Refining an antibody against a charged, loop-rich patch of a restriction enzyme

The site considered here mixes several kinds of chemistry in a small space. A helix offers acidic side chains next to a tyrosine, a strand contributes an isoleucine, and the surrounding loops carry lysines, another acid, an asparagine and small residues. A binder must meet charge with opposite charge, cover the greasy spots, and avoid burying polar groups without partners.

The target is 5-methylcytosine-specific restriction enzyme A from Bacillota, and the sequence shown may be only one of its domains. The binder is an antibody Fv with a heavy chain (H:) and a light chain (L:). Binder residues always carry one of these prefixes; residues without one belong to the target. Numbering runs sequentially along each chain shown.

Target sequence: MPNKDDFLKEIQKLLNGAKSKGASYIDINSGEVHRSLGGYPGKKHAMPSCCDAMYELMKDNDEIISAPQSGKGASLTIRYYI

Starting binder sequence: VH: DVQLQESGPSLVKPSQTLSLTCSVTGDLVTSSYWSWIRKFPGNRLEYMGFVKLDGSTIYNPSLKSRISITRDTSKNQYYLDLNSVTTEDTATYYCANGRLDYWGQGTLVTVSA VL: DIVLTQSPATLSVTPGNSVSLSCRASQSIQFLVHWYQQKSHESPRLLIKYLSLRESGIPSRFSGSGSGTDFTLSINSVETEDFGMYFCQQRLQKIGTFGGGTKLEIK

A model of the two together, with the target as the first chain:
Amino acid sequence: MPNKDDFLKEIQKLLNGAKSKGASYIDINSGEVHRSLGGYPGKKHAMPSCCDAMYELMKDNDEIISAPQSGKGASLTIRYYI
Amino acid sequence: DVQLQESGPSLVKPSQTLSLTCSVTGDLVTSSYWSWIRKFPGNRLEYMGFVKLDGSTIYNPSLKSRISITRDTSKNQYYLDLNSVTTEDTATYYCANGRLDYWGQGTLVTVSA
Amino acid sequence: DIVLTQSPATLSVTPGNSVSLSCRASQSIQFLVHWYQQKSHESPRLLIKYLSLRESGIPSRFSGSGSGTDFTLSINSVETEDFGMYFCQQRLQKIGTFGGGTKLEIK
């Protein structure tokens, strides 16, 4: 089961990849991140930790594109500007 | 580690312009949003406005005609100018980053004749 | 204009007991509430962001909950270092308004 540090590393890897490609932004979805590291979907998952990692990496100009009512769930999508 | 420090006068006369400086260390003034917040007597906080990465600003509508936030990239500083002050502008003024996880120590500005 | 009303204005508590501080928004702010602590002669300190995410270094006895318009900061087993002012802030708008604050004091 991935932990928050695993999610932070994966998200940073995605951000670095977008930067190297010259993108102006990248949209990252929590469900897709968790799937790529494994353990989701499933009975026991770490989606709250994935969402926490996504919020912690937000910068001032980043945008929440979609989110569930609680703010933590598989629909969380954040636009990170490069 | 980001550090912010306010500087400027502690006493300003009514109708004058209140001008404060925030000195930033540990981050570039061009790499974050930078905010001004004030706390009135009685512990009420007011978010005054912020400057964005591109130098554009967003101001509290209650202050829009009187407030100006600017920055100097060579000195790594940003500034508050508040025009036409009254005694109601007496407050402790804080500089902070856009996420409000780093704050200056605050400076009390008294507006008095 | 989104108004945040904090209650009670003052809360007296004996260290070791638990407390809940209320923040009510005049319209839905979804989950976009942050909480700050300000002790005497100190600057505000970010405690909780996005409803329930503790800032780094904040003790686990602090937690945030709620939804829409009603939000709560809970402090389990209050310690003497916890006394001071607590503010909620909405982050739905670019200029996020603060609540009026709750003073937490020793009983």

All structures and binding outcomes here are computed, not measured in an experiment, so whether any of these designs really binds is unknown.

In the starting model, the heavy chain works on the loop from Met58 to Asn61. H:Tyr33 in CDR-H1 lies against Asp60 and Asn61, and its backbone hydrogen-bonds to Asp60. H:Arg99 in CDR-H3 uses its side chain to hydrogen-bond to the backbone of Met58, and its own backbone to reach Asp60. The light chain covers the rest: L:Phe31 in CDR-L1 spans Tyr55, Ile64, Ala67, Ser70 and Gly71, while in CDR-L2 L:Tyr50 meets Tyr55 and L:Leu53 meets Asp52. This is the first running best, and each mutant is built on the running best of its moment.

The first mutant is L:Tyr50Arg. Affinity class for L:Tyr50Arg, as predicted: compromised, by a wide margin, so the running best stays. L:Tyr50 sits in CDR-L2 with its ring against Tyr55. With arginine there, the model no longer places the binder reliably, so there are no new contacts to read. Probably the loss of an aromatic partner for Tyr55 matters.

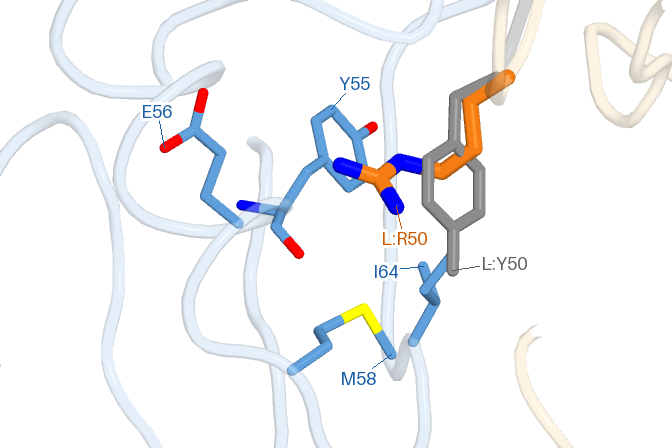
L:Tyr50Arg laid onto the earlier design's pose, with the old side chain in gray, the new one in orange, and target residues Tyr55, Glu56, Met58 and Ile64 in blue. These views use one predicted model apiece and draw its polar contacts as dashes; the description keeps to bonds found in a majority of the models.

Next comes a double mutant, H:Leu53Arg + L:Leu53Gly. With this pair, the binder likely ranks far below the running best, which is kept. H:Leu53, in CDR-H2, only grazes Asn61, while L:Leu53, in CDR-L2, rests on Asp52. Neither new residue gets a dependable placement. Glycine removes a whole side chain from the light-chain edge, which may be costly, but the pair cannot show which mutation does the harm.

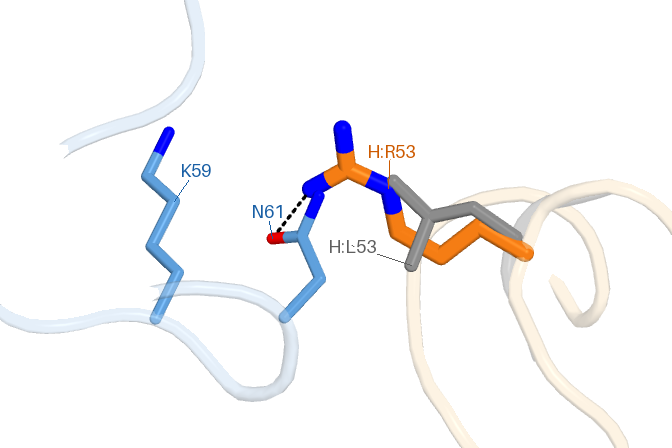
H:Leu53Arg beside target residues Lys59 and Asn61.

The next mutant is H:Leu53Arg + H:Arg99Asn. Together they likely favor complex formation, a plain improvement, and this mutant becomes the running best. H:Arg53 now forms a salt bridge with Asp60 and hydrogen-bonds to Asn61, though Lys59, of like charge, is close by. H:Asn99 keeps contact with Asp60 but gives up both hydrogen bonds that H:Arg99 made. L:Leu53 also gains contact with Tyr55. The new charge pairing plausibly outweighs what is lost, although the two mutations are not separated.

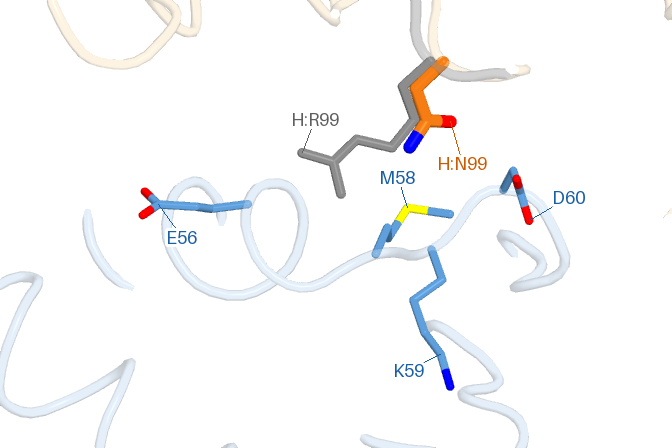
H:Arg99Asn beside target residues Glu56, Met58, Lys59 and Asp60.

Now H:Tyr33Leu + L:Leu53Thr. Engagement of the target by this variant is predicted to wane, plainly though not drastically, and the running best is retained. H:Leu33 keeps the backbone hydrogen bond to Asp60 but loses touch with Asn61. L:Thr53 still meets Asp52 and Tyr55 and adds a hydrogen bond to Asp52, and the backbone of L:Ser52 gains one to Lys72. With the light chain apparently gaining, the smaller, non-aromatic residue at H:33 is a possible culprit, but the pair leaves this open.

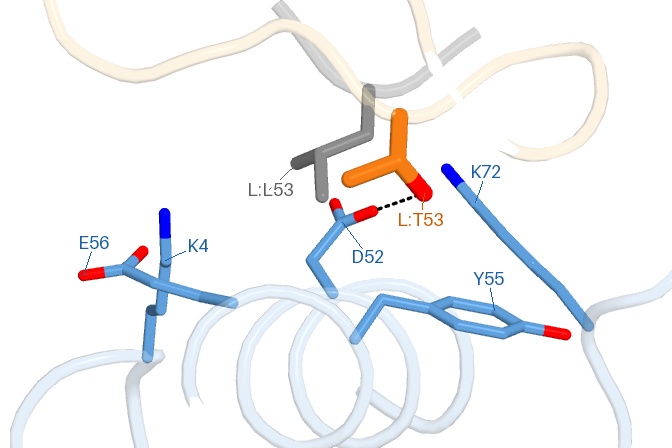
L:Leu53Thr beside target residues Lys4, Asp52, Tyr55, Glu56 and Lys72.

The following mutant is L:Ser52Gly. Its predicted outcome for engagement of the target is a loss, and a large one, so the running best stands. L:Ser52, in CDR-L2, hydrogen-bonds to Lys72 in the running best. Glycine has no hydroxyl to offer, and the model finds no trustworthy arrangement for the mutant. The missing polar group is a likely part of the reason.

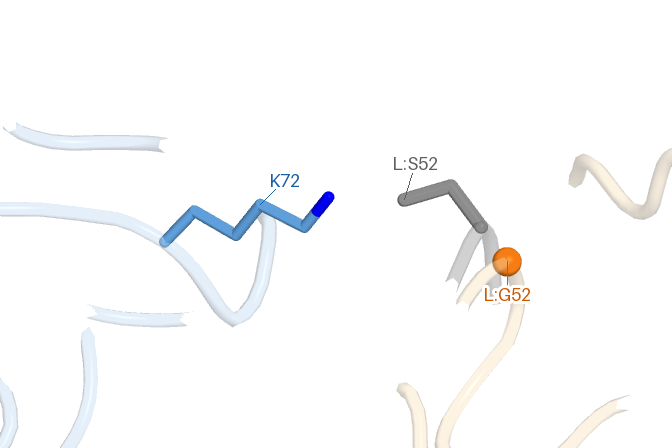
L:Ser52Gly beside target residue Lys72.

A change is made at the same place: L:Ser52Asp. The predicted outcome for binding is a steep decline, and the running best does not change. An acid facing Lys72 looks attractive on paper, yet the model cannot settle on a placement. Asp52 of the target is also in this neighborhood, so repulsion between two negative charges may offset any attraction to the lysine.

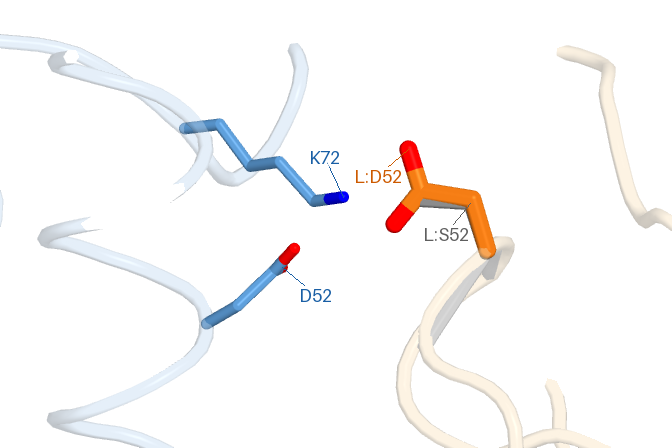
L:Ser52Asp laid onto the earlier design's pose, beside target residues Asp52 and Lys72.

The next mutant is L:Leu32Thr. Affinity class for L:Leu32Thr, by prediction: strongly compromised, with the running best left in place. L:Leu32, in CDR-L1, makes only marginal contact with Ile64. Threonine leaves the model without a reliable pose. So slight a contact does not explain so large a loss; the shorter side chain may simply reach less far.

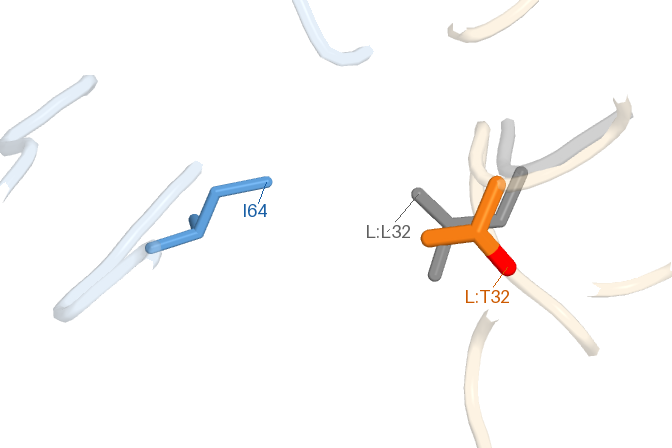
L:Leu32Thr beside target residue Ile64.

Two heavy-chain mutations follow together, H:Tyr33Phe + H:Arg53Tyr. With them, the binder likely ranks far below the running best, which remains the parent. H:Phe33 still covers Asp60 and Asn61 but loses the backbone hydrogen bond to Asp60. H:Tyr53 touches Asn61 without the salt bridge to Asp60 or the hydrogen bond to Asn61. Losing the positive charge opposite Asp60 is a reasonable suspect, though the two changes are not told apart.

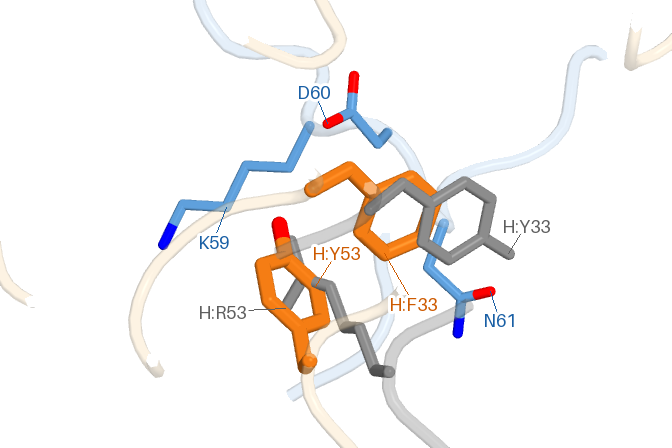
H:Tyr33Phe + H:Arg53Tyr beside target residues Lys59, Asp60 and Asn61.

The light chain then takes L:Leu32Asp + L:Leu53Ile. This pair likely disfavors complex formation, and heavily, so the running best persists. Before the change, L:Leu32 skims Ile64 and L:Leu53 lies on Asp52 and Tyr55. Afterward neither position is placed with confidence. Aspartate is short, and its negative charge may be unwelcome near a target helix that carries Asp52 and Glu56. The share owed to isoleucine is unknown.

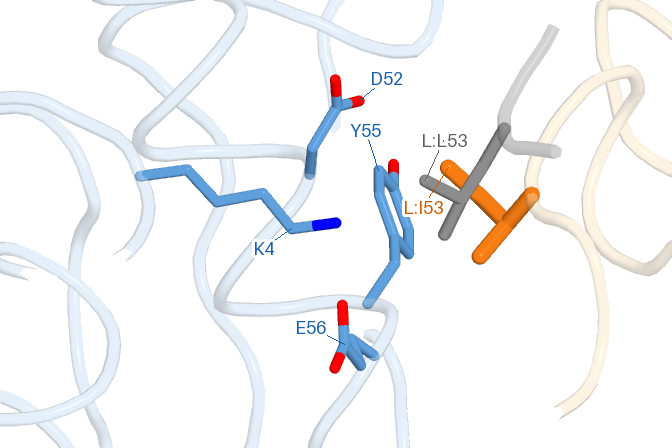
L:Leu53Ile beside target residues Lys4, Asp52, Tyr55 and Glu56.

The next mutant is L:Tyr50Val. Engagement of the target by this variant is predicted to wane sharply, and the running best holds. L:Tyr50 now covers both Tyr55 and Ile64; valine reaches only Tyr55. The salt bridge between H:Arg53 and Asp60 disappears as well. Valine is smaller and lacks a ring, so it probably cannot fill the space that tyrosine does.

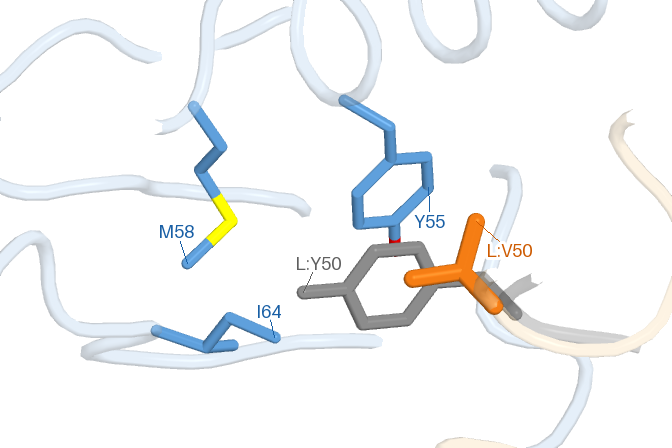
L:Tyr50Val beside target residues Tyr55, Met58 and Ile64.

At the same position comes L:Tyr50His. Its outcome for engagement of the target is predicted to be a large loss, leaving the running best as it was. The contacts of L:Tyr50 with Tyr55 and Ile64 have no dependable replacement in the model. Histidine is aromatic but smaller and more polar, which may suit these two neighbors less well.

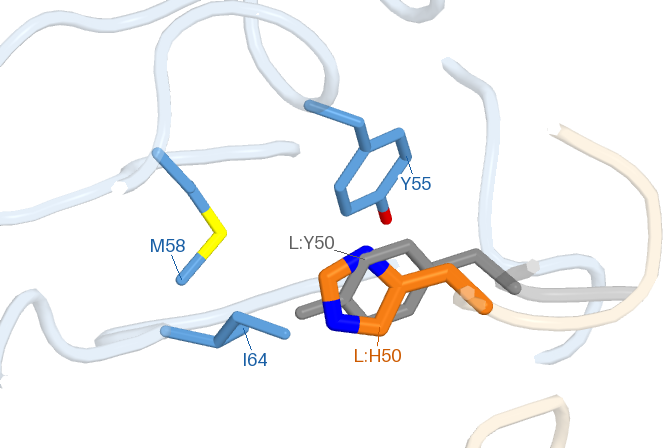
L:Tyr50His beside target residues Tyr55, Met58 and Ile64.

Another change is made there: L:Tyr50Trp. The predicted outcome for binding is a marked decline, and the running best is unchanged. Yet the contacts look richer: tryptophan touches Tyr55, Met58 and Ile64, and the side chain of H:Asn99 gains a hydrogen bond to the backbone of Asp60. The contacts therefore do not explain the result. Extra bulk may carry a cost that they do not reveal.

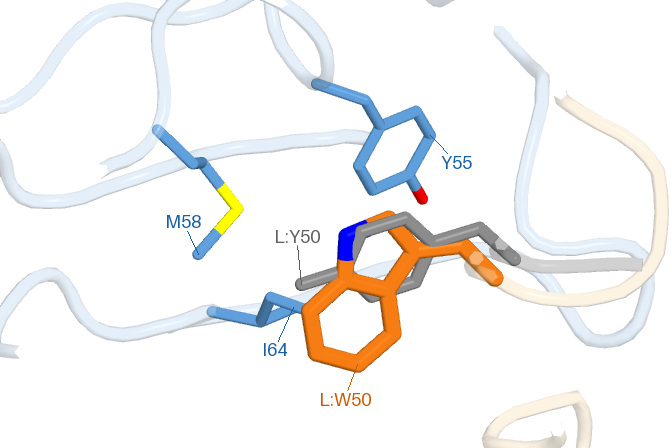
L:Tyr50Trp beside target residues Tyr55, Met58 and Ile64.

Next is L:Leu32Lys. Affinity class for L:Leu32Lys, as modelled: improved, a plain gain, and the mutant becomes the running best. Lysine has the same marginal contact with Ile64 that leucine had, so the listed contacts give no cause. One possibility is that its positive charge sits comfortably on a site with several acids.

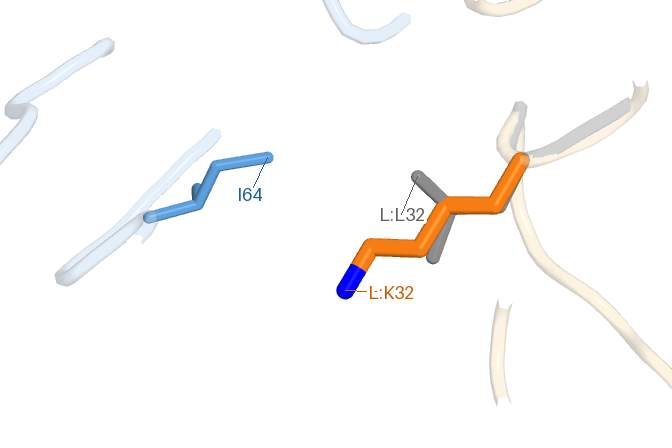
L:Leu32Lys beside target residue Ile64.

The new residue is then mutated in turn, L:Lys32Ala. With alanine, the binder likely ranks far below the running best, which is retained. The faint contact with Ile64 is replaced by no reliable pose at all. Alanine removes both the length and the charge of lysine; either could matter, and this mutant does not say which.

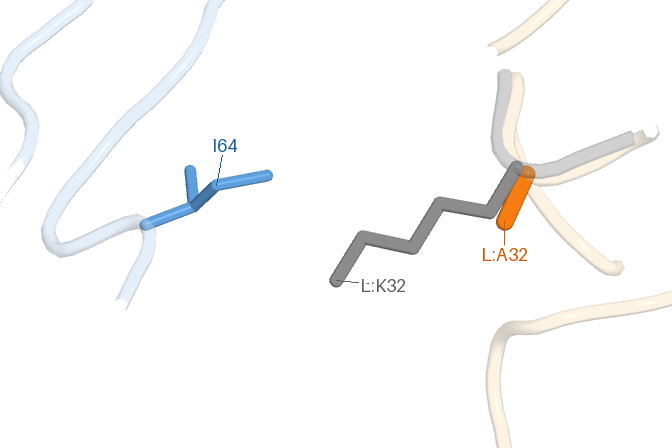
L:Lys32Ala laid onto the earlier design's pose, beside target residue Ile64.

In CDR-H1, the next mutant is H:Ser32Gly. It likely disfavors complex formation by a large margin, so the running best stays. Serine and glycine alike make only slight contact with Asp60, so the contacts do not account for the drop. Glycine may make the loop more flexible, but that is a guess.

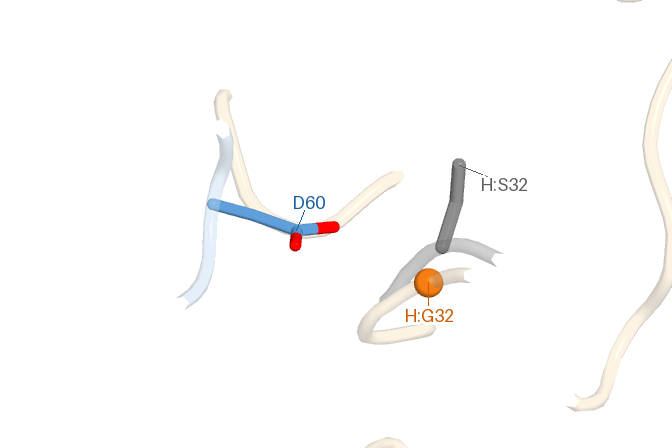
H:Ser32Gly beside target residue Asp60.

A cross-chain pair follows, H:Arg53Tyr + L:Ser52Asp. Engagement of the target by this variant is predicted to wane severely, and the running best remains. H:Tyr53 keeps Asn61 but loses the salt bridge to Asp60. L:Asp52 does pair with Lys72, yet it also lies close to the target's Asp52, of like charge. H:Ser32 gains a hydrogen bond to Asp60, and L:Leu53 reaches Glu56. These gains apparently do not compensate for the charge changes, whose separate costs are not resolved.

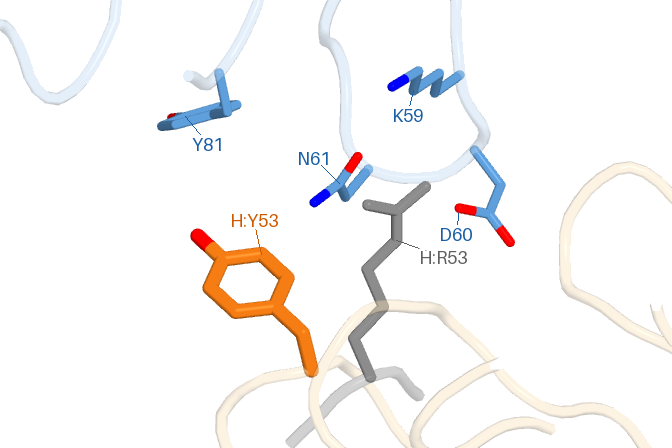
H:Arg53Tyr beside target residues Lys59, Asp60, Asn61 and Tyr81.

CDR-H3 then receives H:Gly98Arg. Its predicted outcome for engagement of the target is a heavy loss, and the running best is kept. Glycine hardly meets Asp60; arginine lies against it, and H:Asn99 gains a hydrogen bond to it. However, H:Arg53 loses its salt bridge with that same residue. The large newcomer may be crowding out a better-placed arginine.

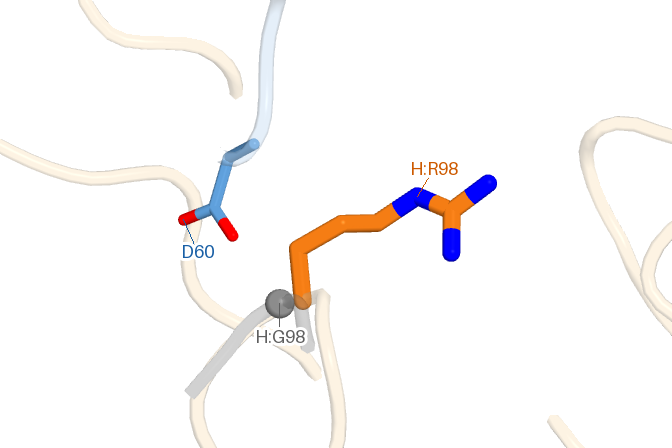
H:Gly98Arg beside target residue Asp60.

One more change is made to the binder: L:Leu53Ser. The predicted outcome for binding is an improvement, a plain one, and this mutant becomes the running best. L:Leu53 had rested on Asp52 and Tyr55; serine instead hydrogen-bonds to Asp52. Nearby, L:Lys49 now covers Tyr55 and hydrogen-bonds to its backbone, and the side chain of H:Asn99 does the same to the backbone of Met58. In exchange, L:Phe31 leaves Tyr55, and L:Ser52 trades its earlier hydrogen bond to Lys72 for one from its backbone. A small polar residue plausibly suits an acidic neighbor better than leucine does.

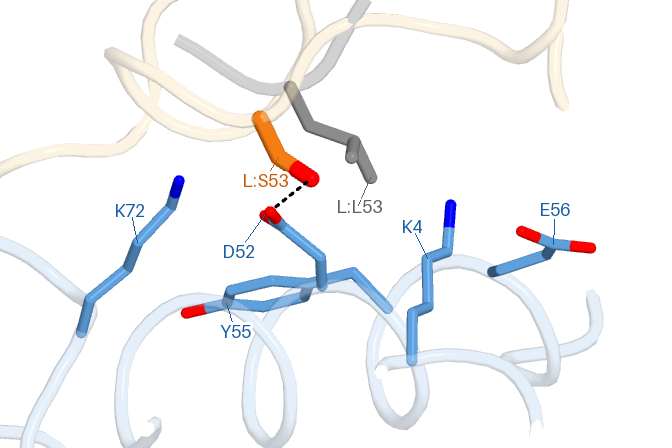
L:Leu53Ser beside target residues Lys4, Asp52, Tyr55, Glu56 and Lys72.

That last mutant is the overall best. It carries H:Leu53Arg, H:Arg99Asn, L:Leu32Lys and L:Leu53Ser, and is predicted to bind far better than the starting design.

Final binder sequence: VH: DVQLQESGPSLVKPSQTLSLTCSVTGDLVTSSYWSWIRKFPGNRLEYMGFVKRDGSTIYNPSLKSRISITRDTSKNQYYLDLNSVTTEDTATYYCANGNLDYWGQGTLVTVSA VL: DIVLTQSPATLSVTPGNSVSLSCRASQSIQFKVHWYQQKSHESPRLLIKYLSSRESGIPSRFSGSGSGTDFTLSINSVETEDFGMYFCQQRLQKIGTFGGGTKLEIK

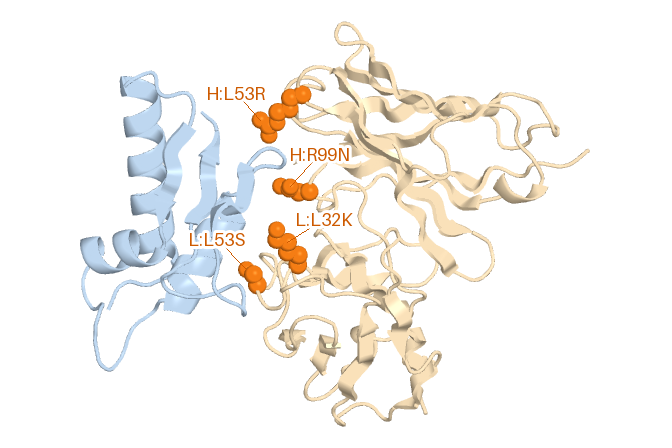
The whole final complex, with the target in pale blue, the binder in pale orange, and the side chains that differ from the start as orange spheres.

What does this target want from a binder? The predictions favor a positive side chain at H:53, where arginine can pair with Asp60. Both mutants that put tyrosine there fare much worse, but each carries a second mutation, so the lesson is strong in chemistry and only suggestive in evidence. H:Tyr33 is best left alone, with the same caution. H:Asn99 fits alongside H:Arg53, and a bulky residue at H:98 is to be avoided.

On the light chain, L:50 calls for tyrosine: arginine, valine, histidine and tryptophan all lose heavily, so neither a ring alone nor added contact is enough. L:52 favors serine over glycine or aspartate. L:53 favors serine, small and able to hydrogen-bond to Asp52; glycine, threonine and isoleucine were tried only in pairs, so their own effects remain uncertain. L:32 favors a long side chain, lysine above leucine, while threonine and alanine do badly, as does aspartate in its pair. L:Phe31 holds the patch from Ile64 to Gly71 throughout and was never varied.

The broader lesson is to place positive charge opposite Asp60, keep new negative charge away from Asp52, and preserve the tyrosine that covers Tyr55 and Ile64. Contact lists deserve some caution too: H:Ser32Gly and L:Leu32Lys scarcely alter their own contacts, yet their predicted effects are clear.